A minibinder against an EthD domain-containing protein

The target was an EthD domain-containing protein from Actinomycetota, possibly a single domain of a larger chain. Its site combined a helical surface with neighboring strands and loops, where aromatic side chains lay among polar and charged groups.

Target sequence: MMMLTCLVRRKPGMSPEEFHRYWRDRHGPFVASTKSGSYVVRYEQHHRALADYPPEDDGGFDGVTVQWFRSRADYEAHVSAPDFAEVWADIERFLDVDRLTYVLTDETAVIVDGDA

Starting binder, 93 residues: KLSKAEAAKEALKDPAAEKEFTKLQQKIVKLLRKLPKDLKDPDPDVVKELKKELKKLGNPEYIANFFPYLRMQFPDRKYYKRAKKYVEKLIKE

Here is the predicted structure of the unmutated complex.
């Protein structure tokens, strides 16, 4: 499987509460409804807890997205889909896209696999 | 009646048309990767082929779809910004 991991920061001027609410309640469901999103096997949003924010903006990451694809071809289809431009436009509403950092990986090594 | 942009978007919903658009975008990126990273003194044969493929993007809607794709092909933001400017220059030529 291919895995896309994005380290995200909120758009300047947006509060952490506004960012996490939009990301969870608006952006996530929107992506899931798109043709672009249909290529994603699993989509996770990892939200920085509101309690962990310092009083001053630390310039740090607000969260991590992780998206899995069955193949590199499906990743390509995701980012080249007809409505990916609409997904990107929605990203620009709440993410600092100039500071968006990502890596695409194709190998997972499970070192510890504990479960409850 | 659909606008030109809406017609282009509707045409891309056809799976065969979507596949051909994906191939076009991939070919453009492959050609870009053959150029020097600073985009100075590029091989004129590569530039000629790149211009030919960019012409096939054709309309603003296809170009609008291409730049998010391009952003997700190059993690290096500085290179992406250079590459985007270079592509825009070639489209105007």
């Amino acid at each position: 499987m291919m895995m896309l991991t994005c380290l995200v920061r909120r758009k300047p001027g947006m509060s952490p509460e506004e960012f996490h609410r939009y990301w969870r309640d608006r952006h996530g469901p929107f992506v899931a409804s798109t043709k672009s999103g249909s290529y994603v096997v699993r989509y996770e949003q990892h939200h920085r807890a509101l309690a962990d924010y310092p009083p001053e903006d630390d310039g740090g990451f607000d969260g991590v997205t992780v998206q899995w694809f069955r193949s590199r071809a499906d990743y390509e289809a995701h980012v080249s889909a007809p409505d990916f431009a609409e997904v990107w436009a929605d990203i620009e509403r709440f993410l600092d896209v100039d500071r968006l950092t990502y890596v695409l990986t194709d190998e997972t090594a499970v070192i510890v696999d504990g479960d409850a | 009646k659909l606008s030109k942009a809406e017609a282009a978007k509707e045409a891309l919903k056809d799976p065969a048309a979507e596949k051909e658009f994906t191939k076009l975008q991939q070919k453009i990126v492959k050609l870009l990767r053959k150029l020097p990273k600073d985009l100075k003194d590029p091989d004129p044969d590569v530039v000629k082929e790149l211009k030919k493929e960019l012409k096939k993007l054709g309309n603003p809607e296809y170009i609008a779809n291409f730049f998010p794709y391009l952003r997700m092909q190059f993690p290096d933001r500085k290179y992406y910004k250079r590459a985007k400017k270079y592509v825009e220059k070639l489209i105007k030529e």

Every effect on binding described here came from a computational assessment rather than an experiment, and the structures were likewise predicted.

At the start, binder helix 4 lay against the target's Val79, Phe84, Trp88 and Tyr102, with helices 1, 2 and 5 supplying flanking contacts. Each variant made substitutions in the parent sequence, meaning the best binder up to that point.

The first variant had leucine in place of Glu18 and phenylalanine in place of Met72. On helix 2, Glu18 had formed a salt bridge with target Lys35, hydrogen-bonded to Tyr39 and touched Pro82. On helix 4, Met72 had nestled among target Leu4, Val79, Phe84, Trp88 and Tyr102. The model rated the variant less likely to bind. Leu18 kept only the proline contact, and Phe72 missed target Leu4. Losing the polar pairings may have been the main cost.

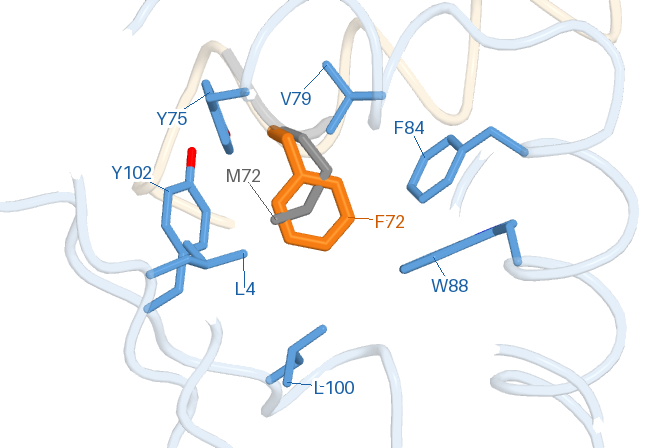
Phenylalanine in place of Met72 is shown near target Leu4, Phe84 and Trp88, with the old side chain gray, the new one orange and target residues blue. In every panel, a dashed line is a polar contact in that particular model; the description keeps to bonds found in a majority of the models.

Next came methionine in place of Arg71 and histidine in place of Arg77. Arg71 had rested against target Trp88 and bonded to the backbone of Val97 and Leu100, while Arg77, on helix 5, had engaged target Asp98. Binding became less likely, by the model. His77 preserved its position's contacts, but Met71 lost the bonds to the target loop, suggesting that nonpolar contact could not replace arginine's hydrogen-bond donors.

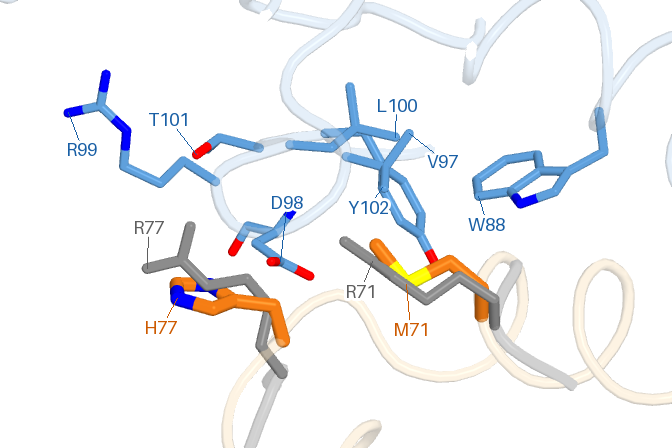
Methionine in place of Arg71 and histidine in place of Arg77 appear with target Trp88, Val97, Asp98 and Leu100.

Glutamine in place of Phe21 was paired with lysine in place of Pro75. Phe21 had grazed target Ser80, and Pro75, in the loop after helix 4, had leaned on target Tyr102. This pair was predicted to be less likely to bind. Gln21 found no lasting partner, Lys75 only brushed the tyrosine, and binder Arg71 and Met72 lost some hydrogen bonding. Proline's rigidity may have helped position that segment.

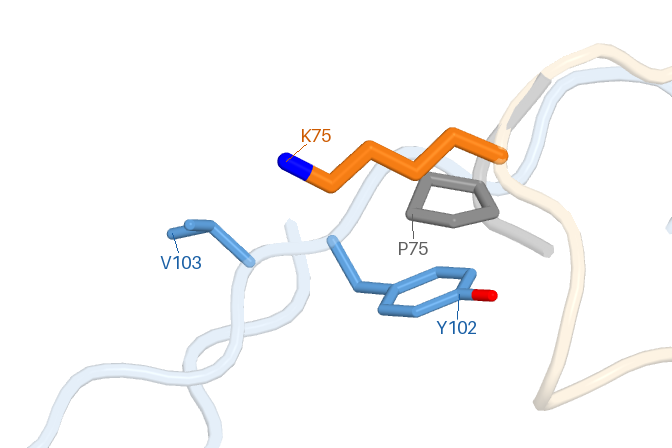
Lysine in place of Pro75 is shown beside target Tyr102 and Val103.

Another variant carried asparagine in place of Tyr69 and isoleucine in place of Met72. Tyr69 had bonded to target Glu76 and covered Val79 and Ser80, beside the hydrophobic cluster holding binder Met72. The model judged it far less likely to bind and could not place the binder reliably, leaving no contacts to interpret. Branched isoleucine might fit poorly where flexible methionine had reached inward.

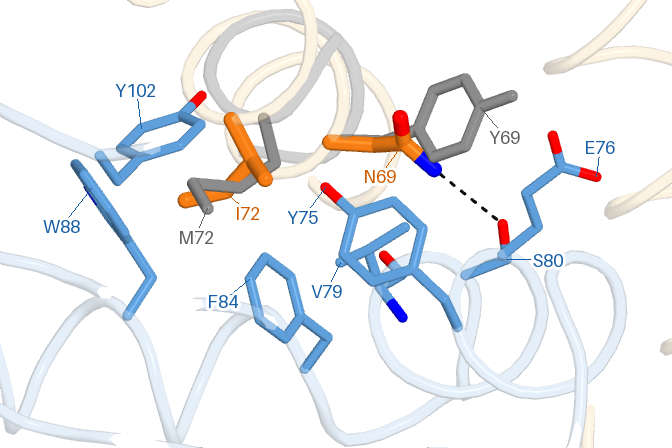
Asparagine in place of Tyr69 and isoleucine in place of Met72 are drawn with target Glu76, Val79, Phe84 and Trp88.

Phenylalanine in place of Tyr69 and glutamate in place of Pro75 altered residues that had met target Glu76 and Tyr102, respectively. The result was less likely to bind, by the model. Lacking a hydroxyl, Phe69 lost target Glu76, while Glu75 added contact with target Val103 and a bond to the Leu104 backbone. Those gains apparently did not offset the loss of the hydroxyl or the proline.

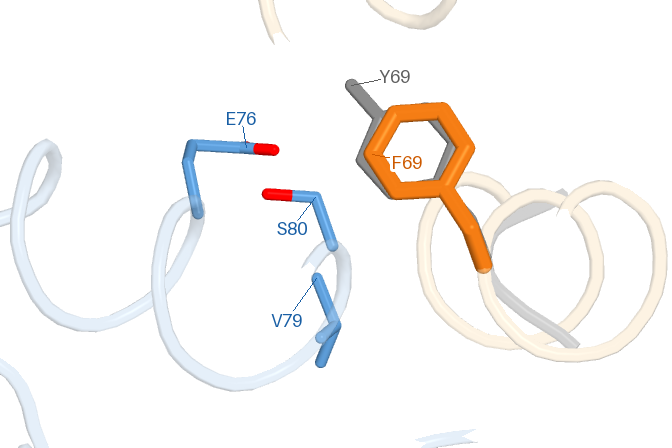
Phenylalanine in place of Tyr69 appears beside target Glu76, Val79 and Ser80.

Serine in place of Tyr69 came with methionine in place of Phe74. The tyrosine had spanned target Glu76, Val79 and Ser80, whereas Phe74 had bonded to target Tyr102 through its backbone. This variant was far more likely to bind, by the model, and became the parent sequence. Ser69 hydrogen-bonded to target Ser80 and the Val79 backbone, and Met74 kept the backbone bond. Binder Thr22 and Gln73 gave up hydrogen bonds, but Phe21 and Gln25 now reached target Pro82 and Ser80. The smaller serine may have let helices 2 and 4 settle closer, although its effect was not separated from that of Met74.

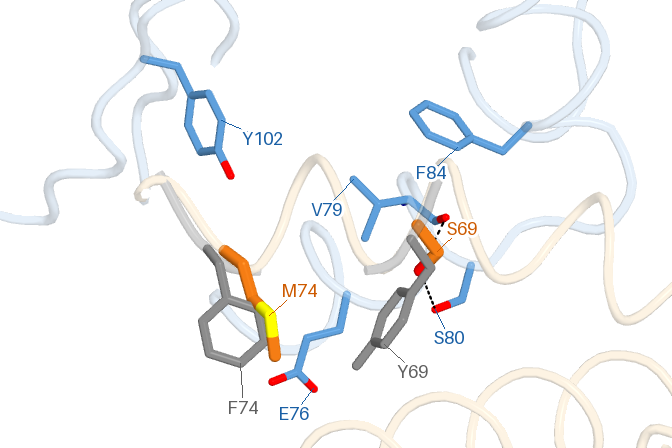
Serine in place of Tyr69 and methionine in place of Phe74 are shown with target Glu76, Val79, Ser80 and Tyr102.

The new parent sequence received phenylalanine in place of Glu18, the partner of target Lys35 and Tyr39, and asparagine in place of Gln26, which had touched target Glu76 and bonded to Ser80. The model found binding less likely. Phe18 lay against target Lys35, Ala81 and Pro82 without polar bonds, and the shorter Asn26 retained only target Ser80. Binder Asn65 also lost its bonds to the target backbone, so the cost may have spread to helix 4.

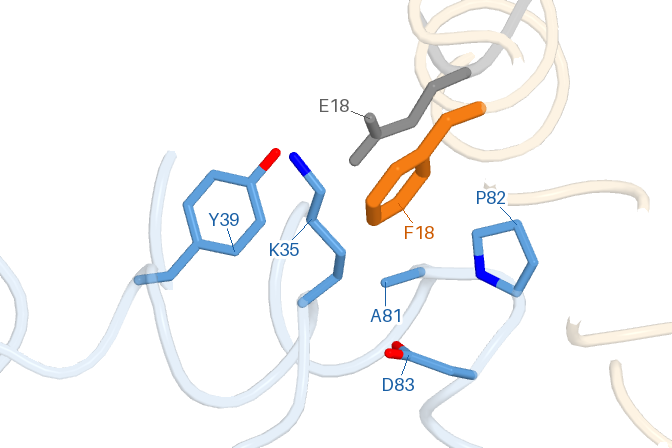
Phenylalanine in place of Glu18 is drawn near target Lys35, Tyr39 and Pro82.

Methionine in place of Ser69 and phenylalanine in place of Met72 changed the residue bonded to target Val79 and Ser80 and the one reaching target Leu4. By the model, the variant was about as likely to bind, and it was not carried forward. Met69 replaced hydrogen bonds with packing against the same residues, while Phe72 kept the aromatic neighbors but missed the leucine. Serine's bonds thus seemed dispensable in this combination.

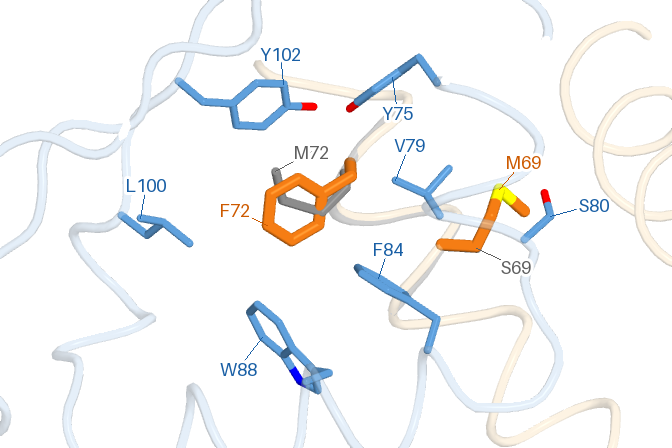
Methionine in place of Ser69 and phenylalanine in place of Met72 appear with target Val79, Ser80, Phe84 and Trp88.

Glutamine in place of Asn65 accompanied tyrosine in place of Ser69. Asn65, one helical turn from the serine at target Ser80, had bonded to the backbone of target Ala81 and Ala85. Predicted binding became far less likely. Gln65 merely touched target Ala85, and Tyr69 regained target Glu76 as binder Phe21 lost its contact. The longer amide probably misaligned the hydrogen bonds, while tyrosine seemed to restore the earlier seating.

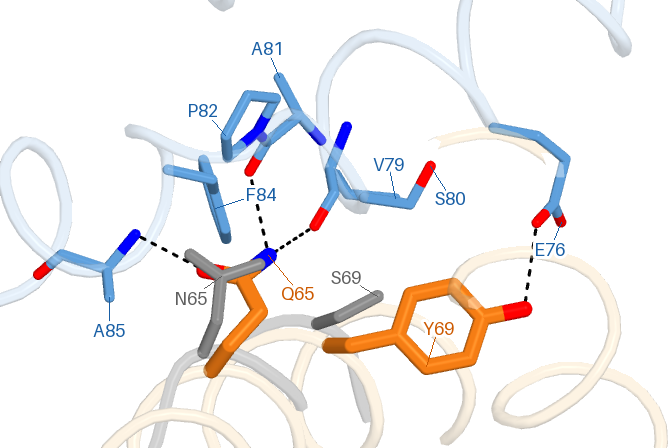
Glutamine in place of Asn65 and tyrosine in place of Ser69 are shown with target Glu76, Ser80, Ala81 and Ala85.

Arginine in place of Gln26 was combined with phenylalanine in place of Pro68. Gln26 had met target Glu76 and Ser80, and Pro68, on helix 4, had sat against target Phe84 and Trp88. The model rated this far less likely to bind. Arg26 gained a salt bridge to target Glu76 and Phe68 added target Ala85, but binder Asn65 was diverted from its backbone partners, perhaps crowded by the ring.

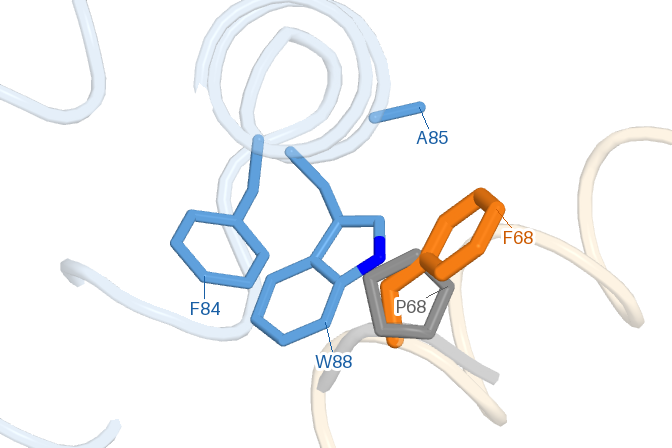
Phenylalanine in place of Pro68 appears beside target Phe84, Ala85 and Trp88.

Alanine in place of Pro68 and leucine in place of Arg77 followed. The proline had faced target Phe84 and Trp88, and the arginine had held target Asp98 by a salt bridge and a bond to its backbone. The pair was more likely to bind, by the model, and both substitutions entered the parent sequence. Ala68 kept the aromatic contacts, Leu77 touched the aspartate without polar bonds, and binder Asn65 added a bond to the target Phe84 backbone. Small, helix-favoring alanine may have improved the seating of helix 4, though either substitution could have contributed.

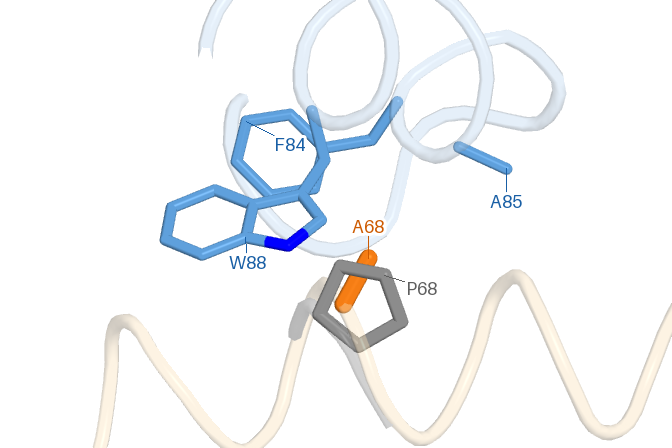
Alanine in place of Pro68 is drawn with target Phe84, Ala85 and Trp88.

Helix 2 then took tyrosine in place of Glu18 and tryptophan in place of Phe21. Both old residues had touched target Pro82, and the glutamate had paired with target Lys35. Binding was far less likely in the model. Tyr18 bonded to target Tyr39 and the Ala77 backbone, and Trp21 to the target Ser80 backbone. However, the salt bridge to Lys35 vanished and binder Asn65 and Ser69 lost some bonding, suggesting that the larger rings disturbed the fit.

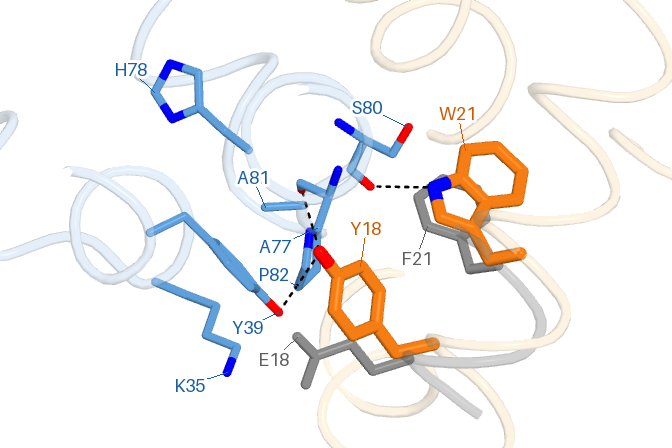
Tyrosine in place of Glu18 and tryptophan in place of Phe21 appear with target Lys35, Tyr39, Ser80 and Pro82.

Tyrosine in place of Ser69 and phenylalanine in place of Met74 restored starting residues where serine had bonded to target Val79 and Ser80, and the methionine backbone to target Tyr102. The model considered this less likely to bind. Tyr69 returned to target Glu76, Phe74 scarcely met target Tyr102, and binder Phe21 left target Pro82, again consistent with tyrosine shifting helix 2.

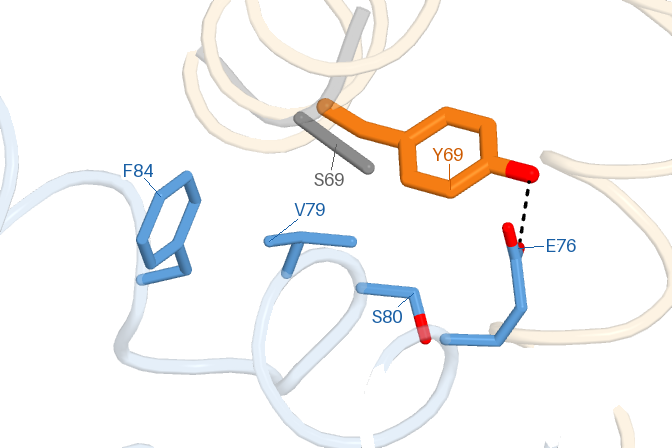
Tyrosine in place of Ser69 is shown near target Glu76, Val79 and Ser80.

Tyrosine in place of Ser69 was also tried with arginine in place of Leu77, changing the partner of target Val79 and Ser80 and the residue resting on target Asp98. This combination was far less likely to bind, by the model. The same helix 2 contacts rearranged, and Arg77 recovered its bond to the aspartate's backbone. The steeper decline hinted that Leu77 mattered more than Met74, for reasons the contacts did not reveal.

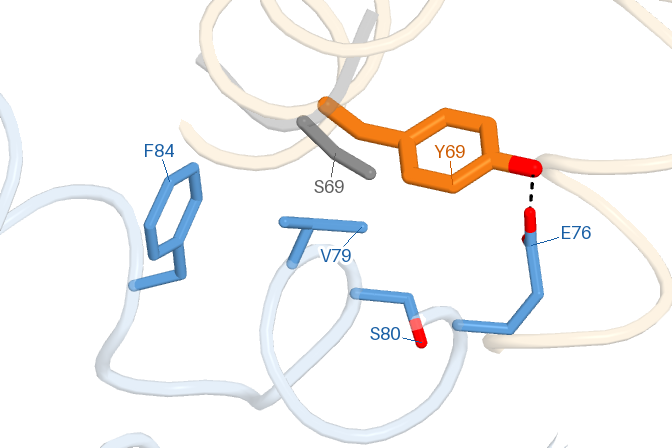
Tyrosine in place of Ser69 is drawn with target Glu76, Val79, Ser80 and Phe84.

Isoleucine in place of Phe21 and asparagine in place of Ala68 replaced the ring on target Pro82 and the methyl group against target Phe84 and Trp88. The variant emerged from the model far less likely to bind. Ile21 lost the proline and only skimmed target Ser80. Asn68 kept its aromatic neighbors, which probably offered a poor environment for a polar amide.

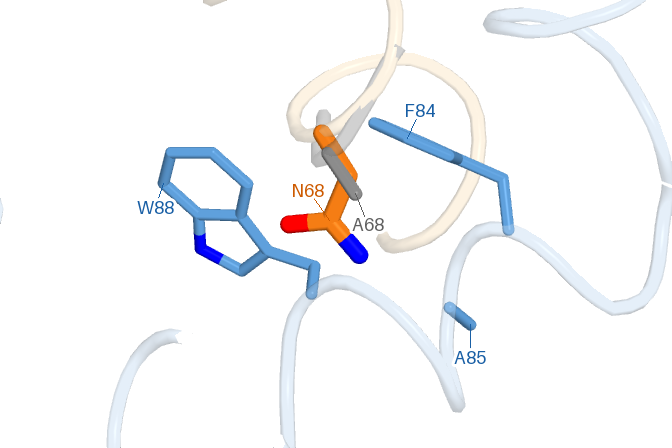
Asparagine in place of Ala68 appears near target Phe84, Ala85 and Trp88.

Tyrosine in place of Phe21 was joined by methionine in place of Asn65. Both had touched target Pro82, and the asparagine had bonded to the backbone of target Ala81, Phe84 and Ala85. Modelled binding was less likely. Both new residues preserved their packing, but methionine could not supply the amide's hydrogen bonds, a plausible source of the decline.

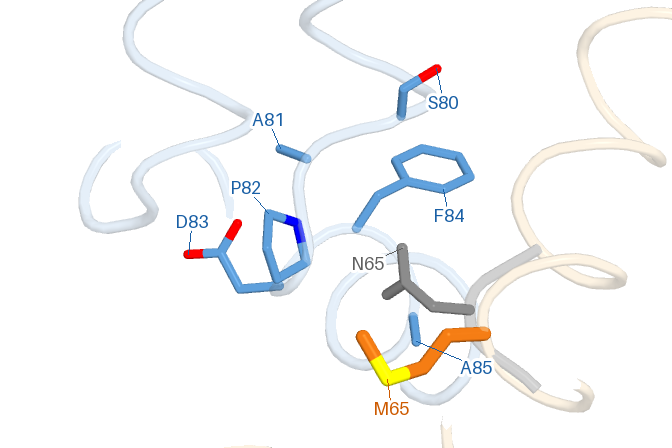
Methionine in place of Asn65 is shown with target Ala81, Pro82, Phe84 and Ala85.

Aspartate in place of Lys9 came with tryptophan in place of Ala68. Lys9, on helix 1, had formed a salt bridge with target Glu86, while Ala68 had adjoined target Phe84 and Trp88. The model made this variant far less likely to bind. Asp9 had no stable contact, and Trp68 extended onto target Ala85. Charge repulsion, excess bulk or both could have been responsible.

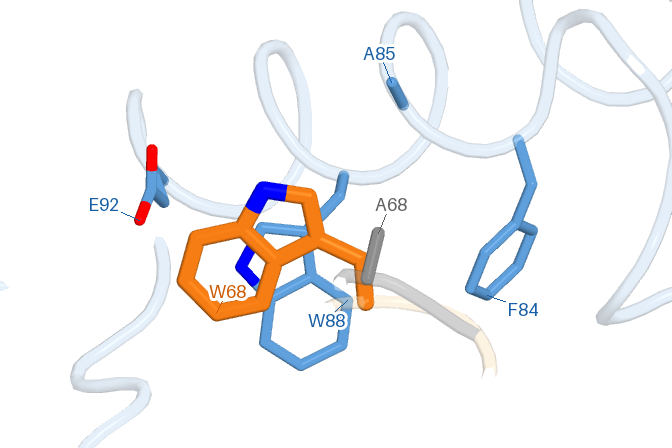
Tryptophan in place of Ala68 is drawn beside target Phe84, Ala85 and Trp88.

Tyrosine in place of Phe21 was also paired with tyrosine in place of Asn65, at the positions that had held target Pro82 and the surrounding backbone. Binding was predicted to be far less likely. Tyr21 kept the proline, but Tyr65 touched only target Ala85, and binder Gln25 lost target Ser80. Since the Met65 variant also carried Tyr21, tyrosine appeared to suit position 65 even less than methionine, perhaps because of its rigid bulk.

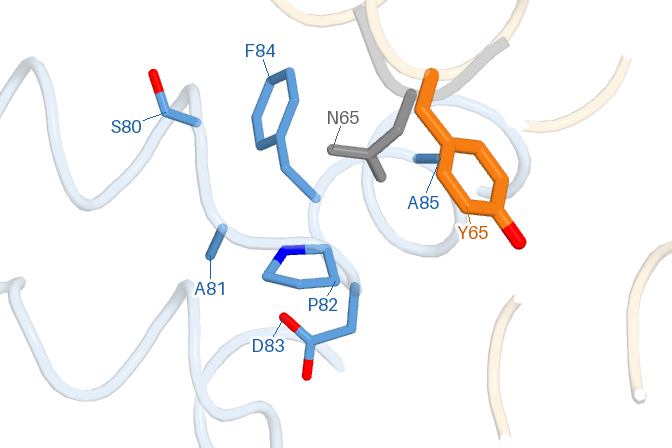
Tyrosine in place of Asn65 appears with target Ala81, Pro82, Phe84 and Ala85.

The best design overall carried alanine in place of Pro68, serine in place of Tyr69, methionine in place of Phe74 and leucine in place of Arg77. By the model, it was far more likely to bind than the starting binder, and its interface was predicted with confidence.

Final sequence: KLSKAEAAKEALKDPAAEKEFTKLQQKIVKLLRKLPKDLKDPDPDVVKELKKELKKLGNPEYIANFFASLRMQMPDLKYYKRAKKYVEKLIKE

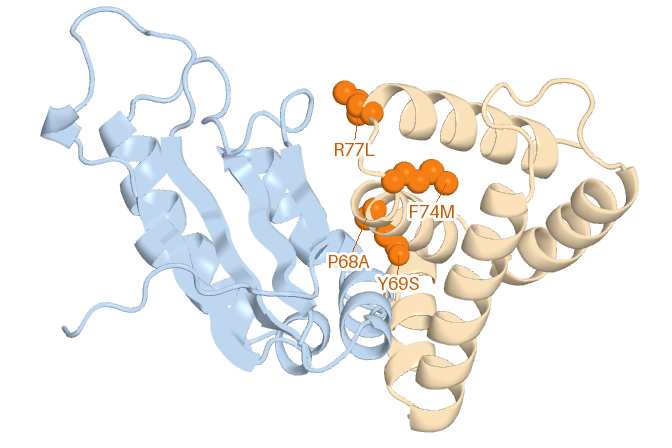
The whole final complex shows the target in pale blue and the binder in pale orange, with side chains that differ from the start as orange spheres.

The predictions favored an interface carried by binder helix 4. Asn65 offered a short amide to the target backbone at Ala81, Phe84 and Ala85, and a small nonpolar residue at binder position 68 fitted against target Phe84 and Trp88. Ser69 suited target Val79 and Ser80, while Met72 reached into the hydrophobic cluster, although Met69 and Phe72 were tolerated together. Arg71 supplied hydrogen-bond donors to the target loop at Val97 and Leu100.

Around that core, the model preferred binder Lys9 and Glu18 opposite the complementary charges of target Glu86 and Lys35, Phe21 against target Pro82, Met74 and Pro75 beside target Tyr102, and Leu77 at target Asp98. It disfavored variants with bulky or polar residues at binder position 68, longer residues at 65, a return to tyrosine at 69, or loss of the charges at 9, 18 and 71. Because substitutions came in pairs, these preferences remained inferences, and added contacts alone were a poor guide to predicted binding.